Side-chain changes in a minibinder for a bacterial VOC family protein

The target was a bacterial VOC family protein with the sequence: MQINTYLAFDGRCKEAFEFYQSILGGEILMMMTYRDSPMAEHTPADQLDRVMHTTYRVKGNILMGADAPSHFGKPTGFSVSIGLDDVDECRRVFDALSEDGSILMPFEKSFFSTGFGMLFDKYGIPWMVNCQAPV

The starting design was a 65-residue helical minibinder: GPESLKRAVLKFAAFIRENLELNDDMPKVWKLFKKEHPEVFKKKLSPEELAERFMKFAEEYKKSQ

The predicted pose of the binder on its target:
């Protein structure tokens, strides 16, 4: 059984996944535009270069996304959680993801974590970054 | 229509989730589908129907690998 996240964007999917890759590493396994897909004949001309589907893999995790054909509404009440072993790397990731976004909880030590923070990135995606204590 | 396009995109995402090994090949498989089945594009299929035929072709491609 697998649980995988699918993120919907409104034109910024390619930019967003390239941004995530620059921060987290990993591979964009596939990115198909509407132009180079079965949907091309049914897509308005000014939307053909939008992302129909992308699959991104990082350290055994899969994240998917698309520029949805219509807005799905603004989802709330969730976060994508990143757990890393090194606190300095967690801080780097938190700071990088939060660039031009907003900070909900600053990245700092607490009773449950050597480093934890919450943010909305510049695409509106909510993230948590949590440092797992090294063993 | 718009709803058929939306269903096609969501069905494609579900298909890829169940067939992650196809990700690297998918652009190539799409080109092969167009080459081997040009008649499908003359039938005025909905986006959902066209995507379903493509996904079935992609499953057969996977079995041949």
């Amino acid at each position: 059984m697998q649980i995988n996240t699918y993120l919907a964007f409104d034109g910024r999917c390619k930019e967003a996944f390239e941004f995530y890759q620059s921060i987290l590493g990993g591979e964009i396994l596939m990115m198909m535009t509407y132009r180079d897909s079965p949907m091309a004949e049914h897509t308005p001309a000014d939307q053909l270069d939008r992302v129909m589907h992308t699959t991104y893999r990082v350290k055994g995790n899969i994240l998917m996304g698309a520029d949805a054909p219509s807005h799905f509404g603004k989802p709330t009440g969730f976060s994508v959680s990143i757990g890393l072993d090194d606190v300095d790397e967690c801080r780097r990731v938190f700071d990088a993801l939060s660039e031009d976004g907003s900070i909900l909880m600053p990245f700092e030590k607490s009773f449950f974590s050597t480093g934890f923070g919450m943010l909305f990135d510049k695409y509106g995606i909510p993230w948590m970054v949590n440092c797992q204590a090294p063993v | 229509g718009p709803e058929s396009l939306k269903r096609a995109v969501l069905k494609f995402a579900a298909f890829i989730r169940e067939n992650l090994e196809l990700n690297d090949d998918m652009p190539k498989v799409w080109k092969l589908f167009k080459k081997e089945h040009p008649e499908v594009f003359k039938k005025k299929l909905s986006p959902e129907e066209l995507a379903e035929r493509f996904m079935k072709f992609a499953e057969e491609y996977k079995k041949s690998q």

The site combined a stretch of the target's strands with a neighboring loop. The strands offered nonpolar side chains, including Leu29, Met30, Met32, Met52 and Met64, interspersed with the more polar Tyr6, Glu27, His53 and Thr55. The loop presented Tyr34, Asp36, Ser37, Pro38, Met39 and His42. All structures and outcomes described here were computed from models of the interface rather than measured. Each step mutated the running best and was judged against it.

The first step changed binder phenylalanine 54 to histidine. In helix 4, the phenylalanine had rested against target Pro38. The result was a large predicted loss. The variant could not be placed reliably on the target, so its contacts were unknown, but a smaller, more polar ring was probably a poor partner for the nonpolar proline.

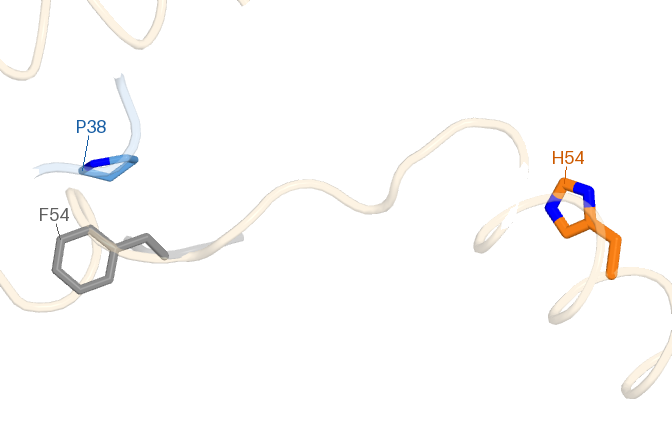
Phenylalanine 54 (gray) to histidine (orange) is shown beside target Pro38 (blue), with the variant laid onto the earlier design's pose. Only one of the repeated predictions is pictured each time, with dashes for its possible hydrogen bonds; the text counts only contacts that most of the models share.

Next, binder valine 9 was mutated to serine in helix 1, where it had touched Tyr34 and Met39 of the target loop. This variant was expected to be a weaker binder. No dependable bound arrangement emerged. Trading a branched hydrocarbon for a small hydroxyl-bearing side chain may have left that part of the loop poorly covered.

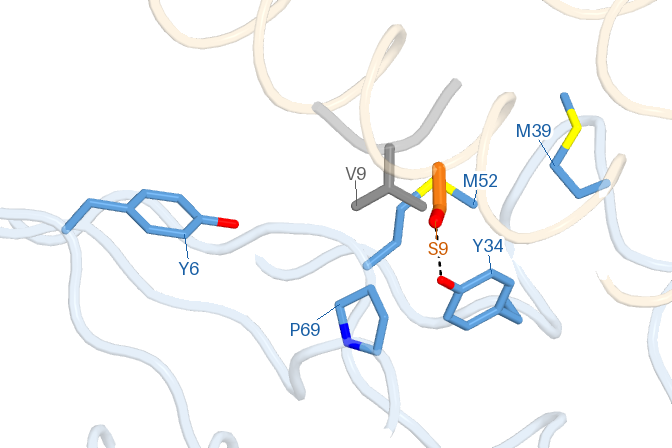
Valine 9 to serine is shown with target Tyr6, Tyr34, Met39, Met52 and Pro69.

One turn along the same helix, alanine 13 was changed to leucine. Its methyl group had lain against target Tyr6. A loss was predicted, and the starting design remained the running best. The binder's placement was again uncertain, so a poor fit of the branched leucine beside the tyrosine was only a conjecture.

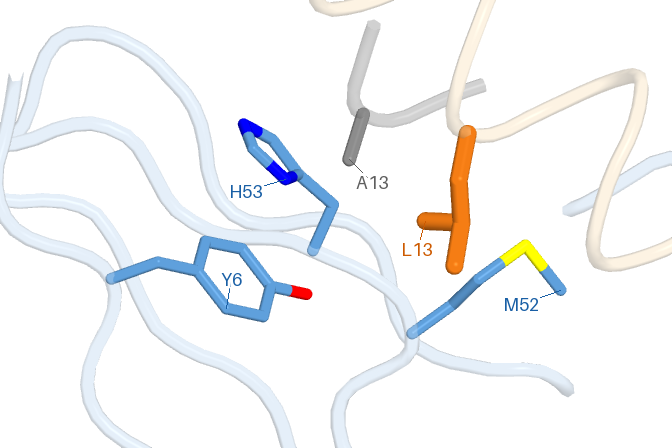
Alanine 13 to leucine is shown with target Tyr6, Met52 and His53.

The fourth step took binder arginine 17 to glutamine. From helix 1, the arginine had touched target Gln2 and Met64 and formed hydrogen bonds to Asn4 and the Gln2 backbone. This was a predicted gain, and Gln17 was carried forward. The glutamine retained just the Met64 contact, while binder Met26 lost touch with target Met32. The contacts did not explain the gain, although a shorter, neutral side chain may have cost less to immobilize and withdraw from water.

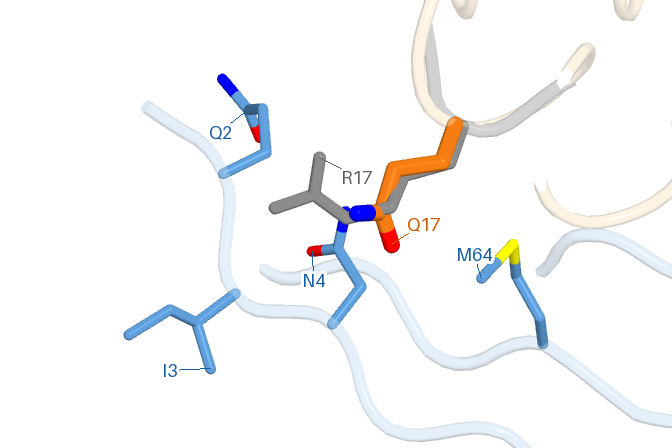
Arginine 17 to glutamine is shown with target Gln2, Ile3, Asn4 and Met64.

In helix 2, binder asparagine 23 was then changed to glutamine. The asparagine had nestled against target Leu29, Met30 and Thr55, with a hydrogen bond to the threonine. The variant was expected to be a much weaker binder. Glutamine preserved that bond and the Leu29 contact but no longer touched Met30, and binder Gln17 gained a hydrogen bond to the target Gln2 backbone. The extra methylene probably prevented the amide from reaching Thr55 while staying snug against Met30.

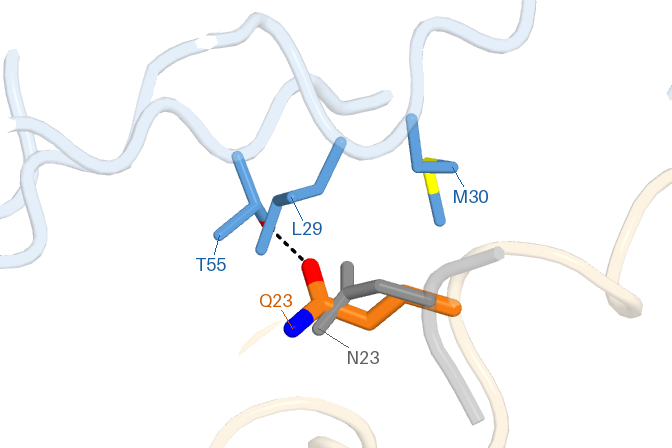
Asparagine 23 to glutamine is shown with target Leu29, Met30 and Thr55.

The next mutation was leucine 50 to methionine, at a helix 4 position that leaned on target Pro38. Predicted binding was essentially unchanged, and leucine stayed. Methionine met the same proline, and binder Met26 regained target Met32. Either nonpolar side chain seemed able to cover this spot.

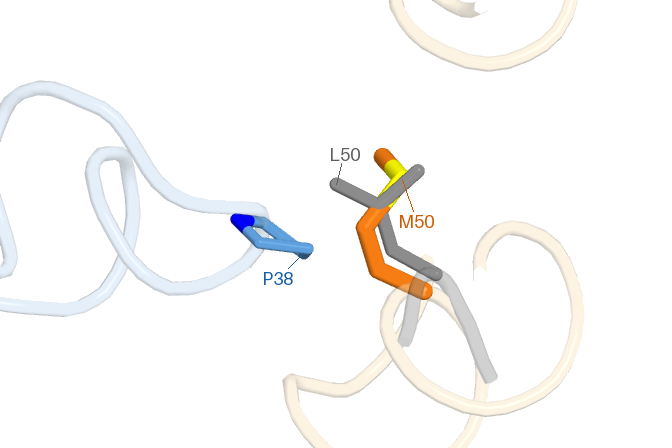
Leucine 50 to methionine is shown with target Pro38.

Leucine 45, in a binder loop, was mutated to valine. Its backbone had formed a hydrogen bond with target His42. The step brought a predicted loss, even though the bond survived and binder Met26 picked up target Met32. The contacts offered no explanation, but valine branches close to the backbone and may have suited the loop's shape less well.

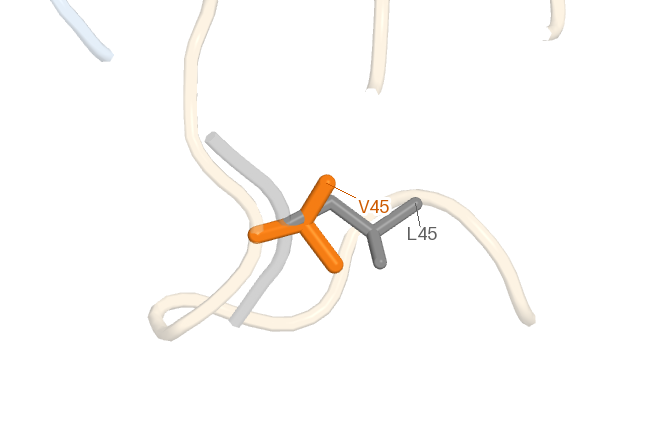
Leucine 45 to valine is shown with no target residue near enough to be drawn.

Binder methionine 26 was then changed to phenylalanine in helix 2, where it had touched target Met30. A much weaker binder was expected. The ring still reached Met30, but binder Phe12 and Ile16 both lost that residue. Phe12 met target Met32 instead, and binder Val9 switched from target Met39 to Met52. The rigid ring apparently disturbed the packing of helix 1 in a way that flexible methionine had not.

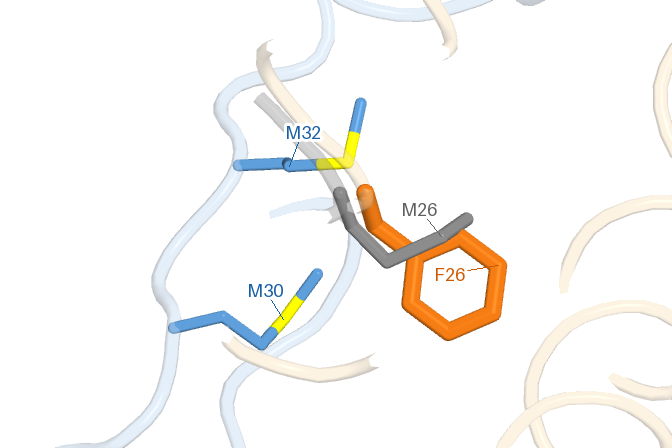
Methionine 26 to phenylalanine is shown with target Met30 and Met32.

The ninth step changed aspartate 24 to lysine, also in helix 2. The aspartate had only grazed target Leu29. This variant was expected to be a stronger binder and became the running best, now carrying Gln17 and Lys24. The lysine formed a salt bridge with target Glu27. Placing a positive charge near that acid probably outweighed both the nearby like charge of target Arg57 and a lost contact between binder Val9 and target Pro69.

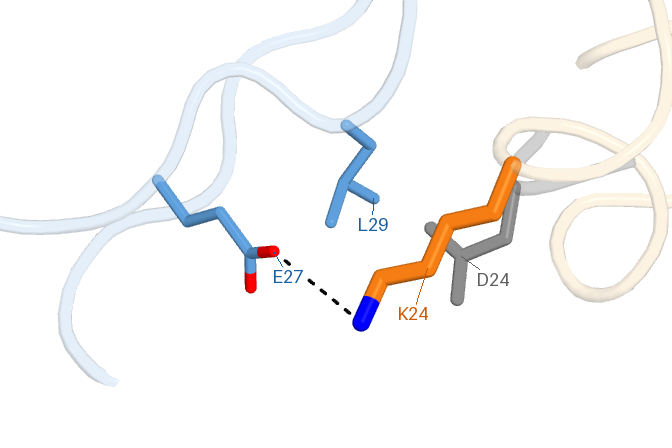
Aspartate 24 to lysine is shown with target Glu27 and Leu29.

Farther along helix 2, binder tryptophan 30 was mutated to serine. The indole had spread across target Met32, Asp36, Ser37 and Pro38. The prediction hardly moved, and tryptophan was retained. Serine made a hydrogen bond to the Asp36 backbone. Elsewhere, binder Val9, Gln17 and Met26 gained contacts with target methionines, while Val9, Leu10 and Ile16 lost target Met39, Phe72 and Met30, respectively. The new bond and the repacking may have offset the missing ring.

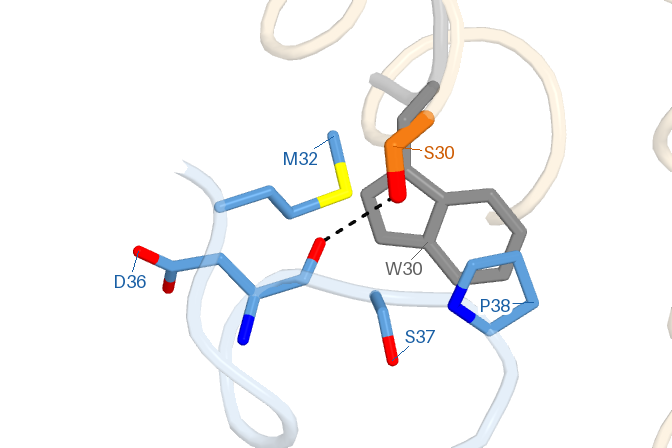
Tryptophan 30 to serine is shown with target Met32, Asp36, Ser37 and Pro38.

The following step combined glutamine 17 to arginine with asparagine 23 to phenylalanine. In the running best, Gln17 now had a hydrogen bond to target Asn4, and Asn23 still touched target Leu29 and Met30 while bonding to Thr55. Together the mutations gave a large predicted loss. Arg17 kept the Asn4 bond and touched target Gln2, Ile62 and Met64. Phe23 lay against target Met30 and Met32 without the Thr55 bond, and binder Phe12 shifted from target Met30 and His53 toward Pro38. Neither mutation could be blamed alone, though earlier steps had favored both original residues.

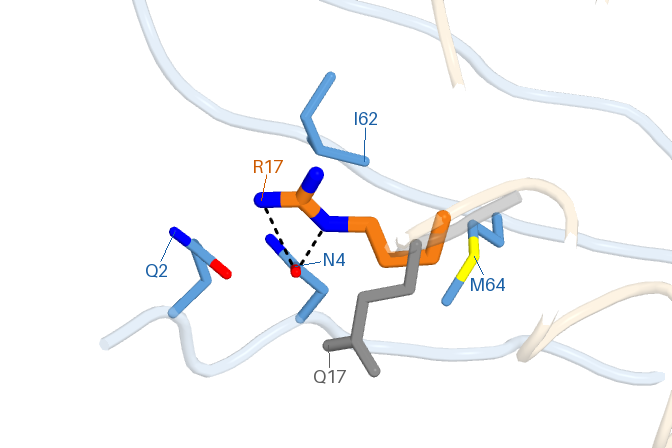
Glutamine 17 to arginine is shown with target Gln2, Asn4, Ile62 and Met64.

Binder leucine 50, still resting on target Pro38, was next changed to isoleucine. The two designs were expected to bind about equally well, so the running best stood. Isoleucine maintained the proline contact, as methionine had, suggesting that the exact shape of this nonpolar side chain mattered little.

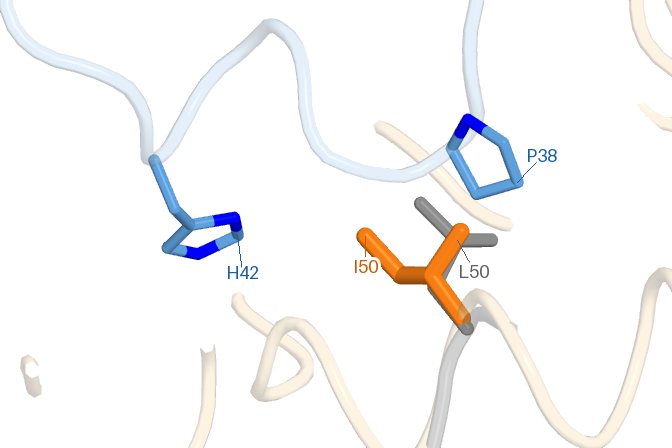
Leucine 50 to isoleucine is shown with target Pro38 and His42.

In helix 1, leucine 10 was mutated to alanine. The leucine had contacted target Tyr6 and Phe72. Neither a gain nor a loss was predicted, and the mutation was not kept. Alanine had no consistent partner on the target, and binder Lys6 also let go of Phe72, which implied that this patch contributed little.

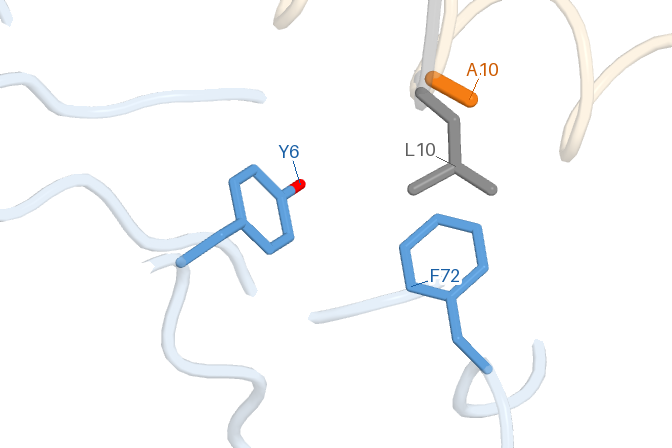
Leucine 10 to alanine is shown with target Tyr6 and Phe72.

Another step changed binder tryptophan 30 to phenylalanine, replacing the indole that covered target Met32 and Asp36 through Pro38. Expected binding stayed about level, leaving tryptophan in place. The smaller ring reached the same residues, while binder Val9 exchanged target Met39 for Pro69. Taken with the serine variant, this suggested that a large ring was optional here.

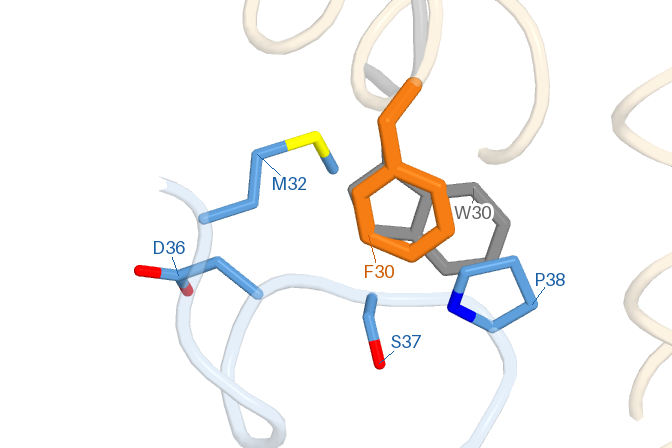
Tryptophan 30 to phenylalanine is shown with target Met32, Asp36, Ser37 and Pro38.

The fifteenth step paired alanine 13 to arginine, in helix 1, with alanine 51 to valine, in helix 4. Ala13 had touched target Tyr6, and Ala51 had just brushed target Pro38 and Met39. The pair produced a predicted gain, and both entered the running best. Arg13 formed hydrogen bonds to target Tyr6 and the Met52 backbone, and Val51 settled against Pro38. Binder Leu5 reached target His42, binder Phe12 moved from target Met30 to Met32 and Pro38, and binder Lys6 and Leu10 left target Phe72. The new bonds, the fuller cover of the loop, or both could have been responsible.

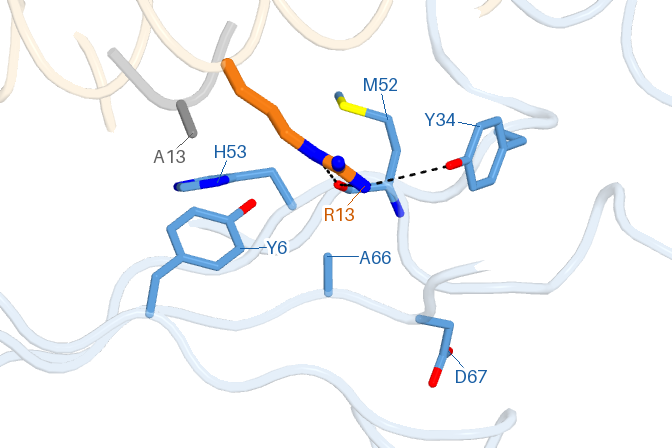
Alanine 13 to arginine is shown with target Tyr6, Tyr34, Met52, His53, Ala66 and Asp67.

Binder lysine 24 was then changed to arginine. The lysine had lain along target Leu29 and Glu27, making a salt bridge with the latter. Predicted binding was much the same, and lysine was kept. Arginine also paired with Glu27 and sat near the like charge of target Arg57, so a positive charge seemed to matter more than the group carrying it.

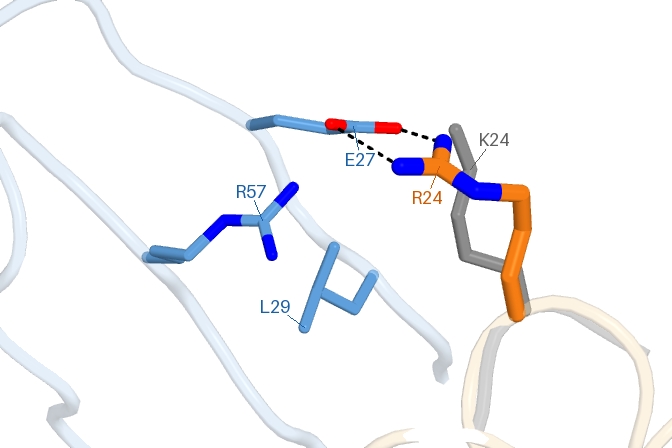
Lysine 24 to arginine is shown with target Glu27, Leu29 and Arg57.

With Val51 in place, binder arginine 13 was mutated to alanine. The arginine had been hydrogen-bonded to target Tyr6 and the Met52 backbone. The variant was expected to be a weaker binder, so Arg13 remained. Alanine merely touched Tyr6, and binder Leu5, Lys6 and Phe12 reverted to their earlier contacts. This comparison isolated a contribution from arginine. Since leucine had also fared poorly here, the benefit probably came from reach and hydrogen bonding rather than bulk alone.

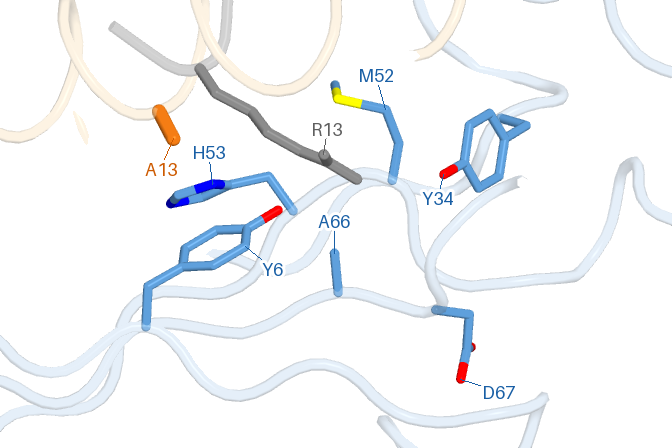
Arginine 13 to alanine is shown with target Tyr6, Tyr34, Met52, His53, Ala66 and Asp67.

In helix 4, binder proline 47 was changed to isoleucine. The proline had sat against target His42. No appreciable change in binding was predicted, and proline stayed. Isoleucine touched target Met39 as well as His42, and binder Asn23 added packing against target Thr55. However, binder Trp30 lost target Asp36 and binder Val51 lost target Pro38, so the changes may have canceled.

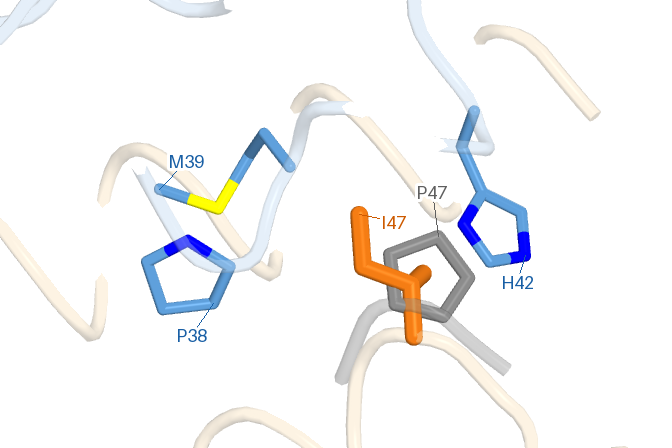
Proline 47 to isoleucine is shown with target Pro38, Met39 and His42.

The best design overall carried arginine 17 to glutamine, aspartate 24 to lysine, alanine 13 to arginine and alanine 51 to valine. Its interface was modeled with confidence, and it was expected to be a much stronger binder than the starting design.

Its sequence was: GPESLKRAVLKFRAFIQENLELNKDMPKVWKLFKKEHPEVFKKKLSPEELVERFMKFAEEYKKSQ

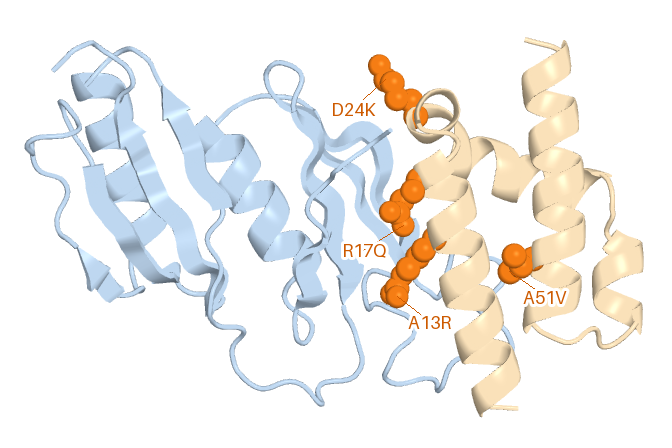
The whole complex is shown with the target in pale blue, the binder in pale orange and the side chains that differ from the start as orange spheres.

Against this target, the predictions favored nonpolar cover for the methionines and the loop around Pro38. Binder Leu5, Val9 and Phe12 covered target Met39, while Ile16, Pro27 and a flexible Met26 on the binder met target Met30. Binder Leu50, Val51 and Phe54 gathered around Pro38, although the valine's own contribution was never isolated. Around this packing, the favored polar residues were arginine at 13 for target Tyr6 and the Met52 backbone, neutral glutamine at 17 beside target Met64, a short asparagine at 23 for target Thr55, and lysine or arginine at 24 opposite target Glu27.

Binder positions 10, 30, 47 and 50 tolerated the replacements tried. The predictions argued against polar substitutes such as serine at 9 or histidine at 54, leucine at 13, a longer amide at 23, an acid at 24, a rigid ring at 26 and valine at loop position 45.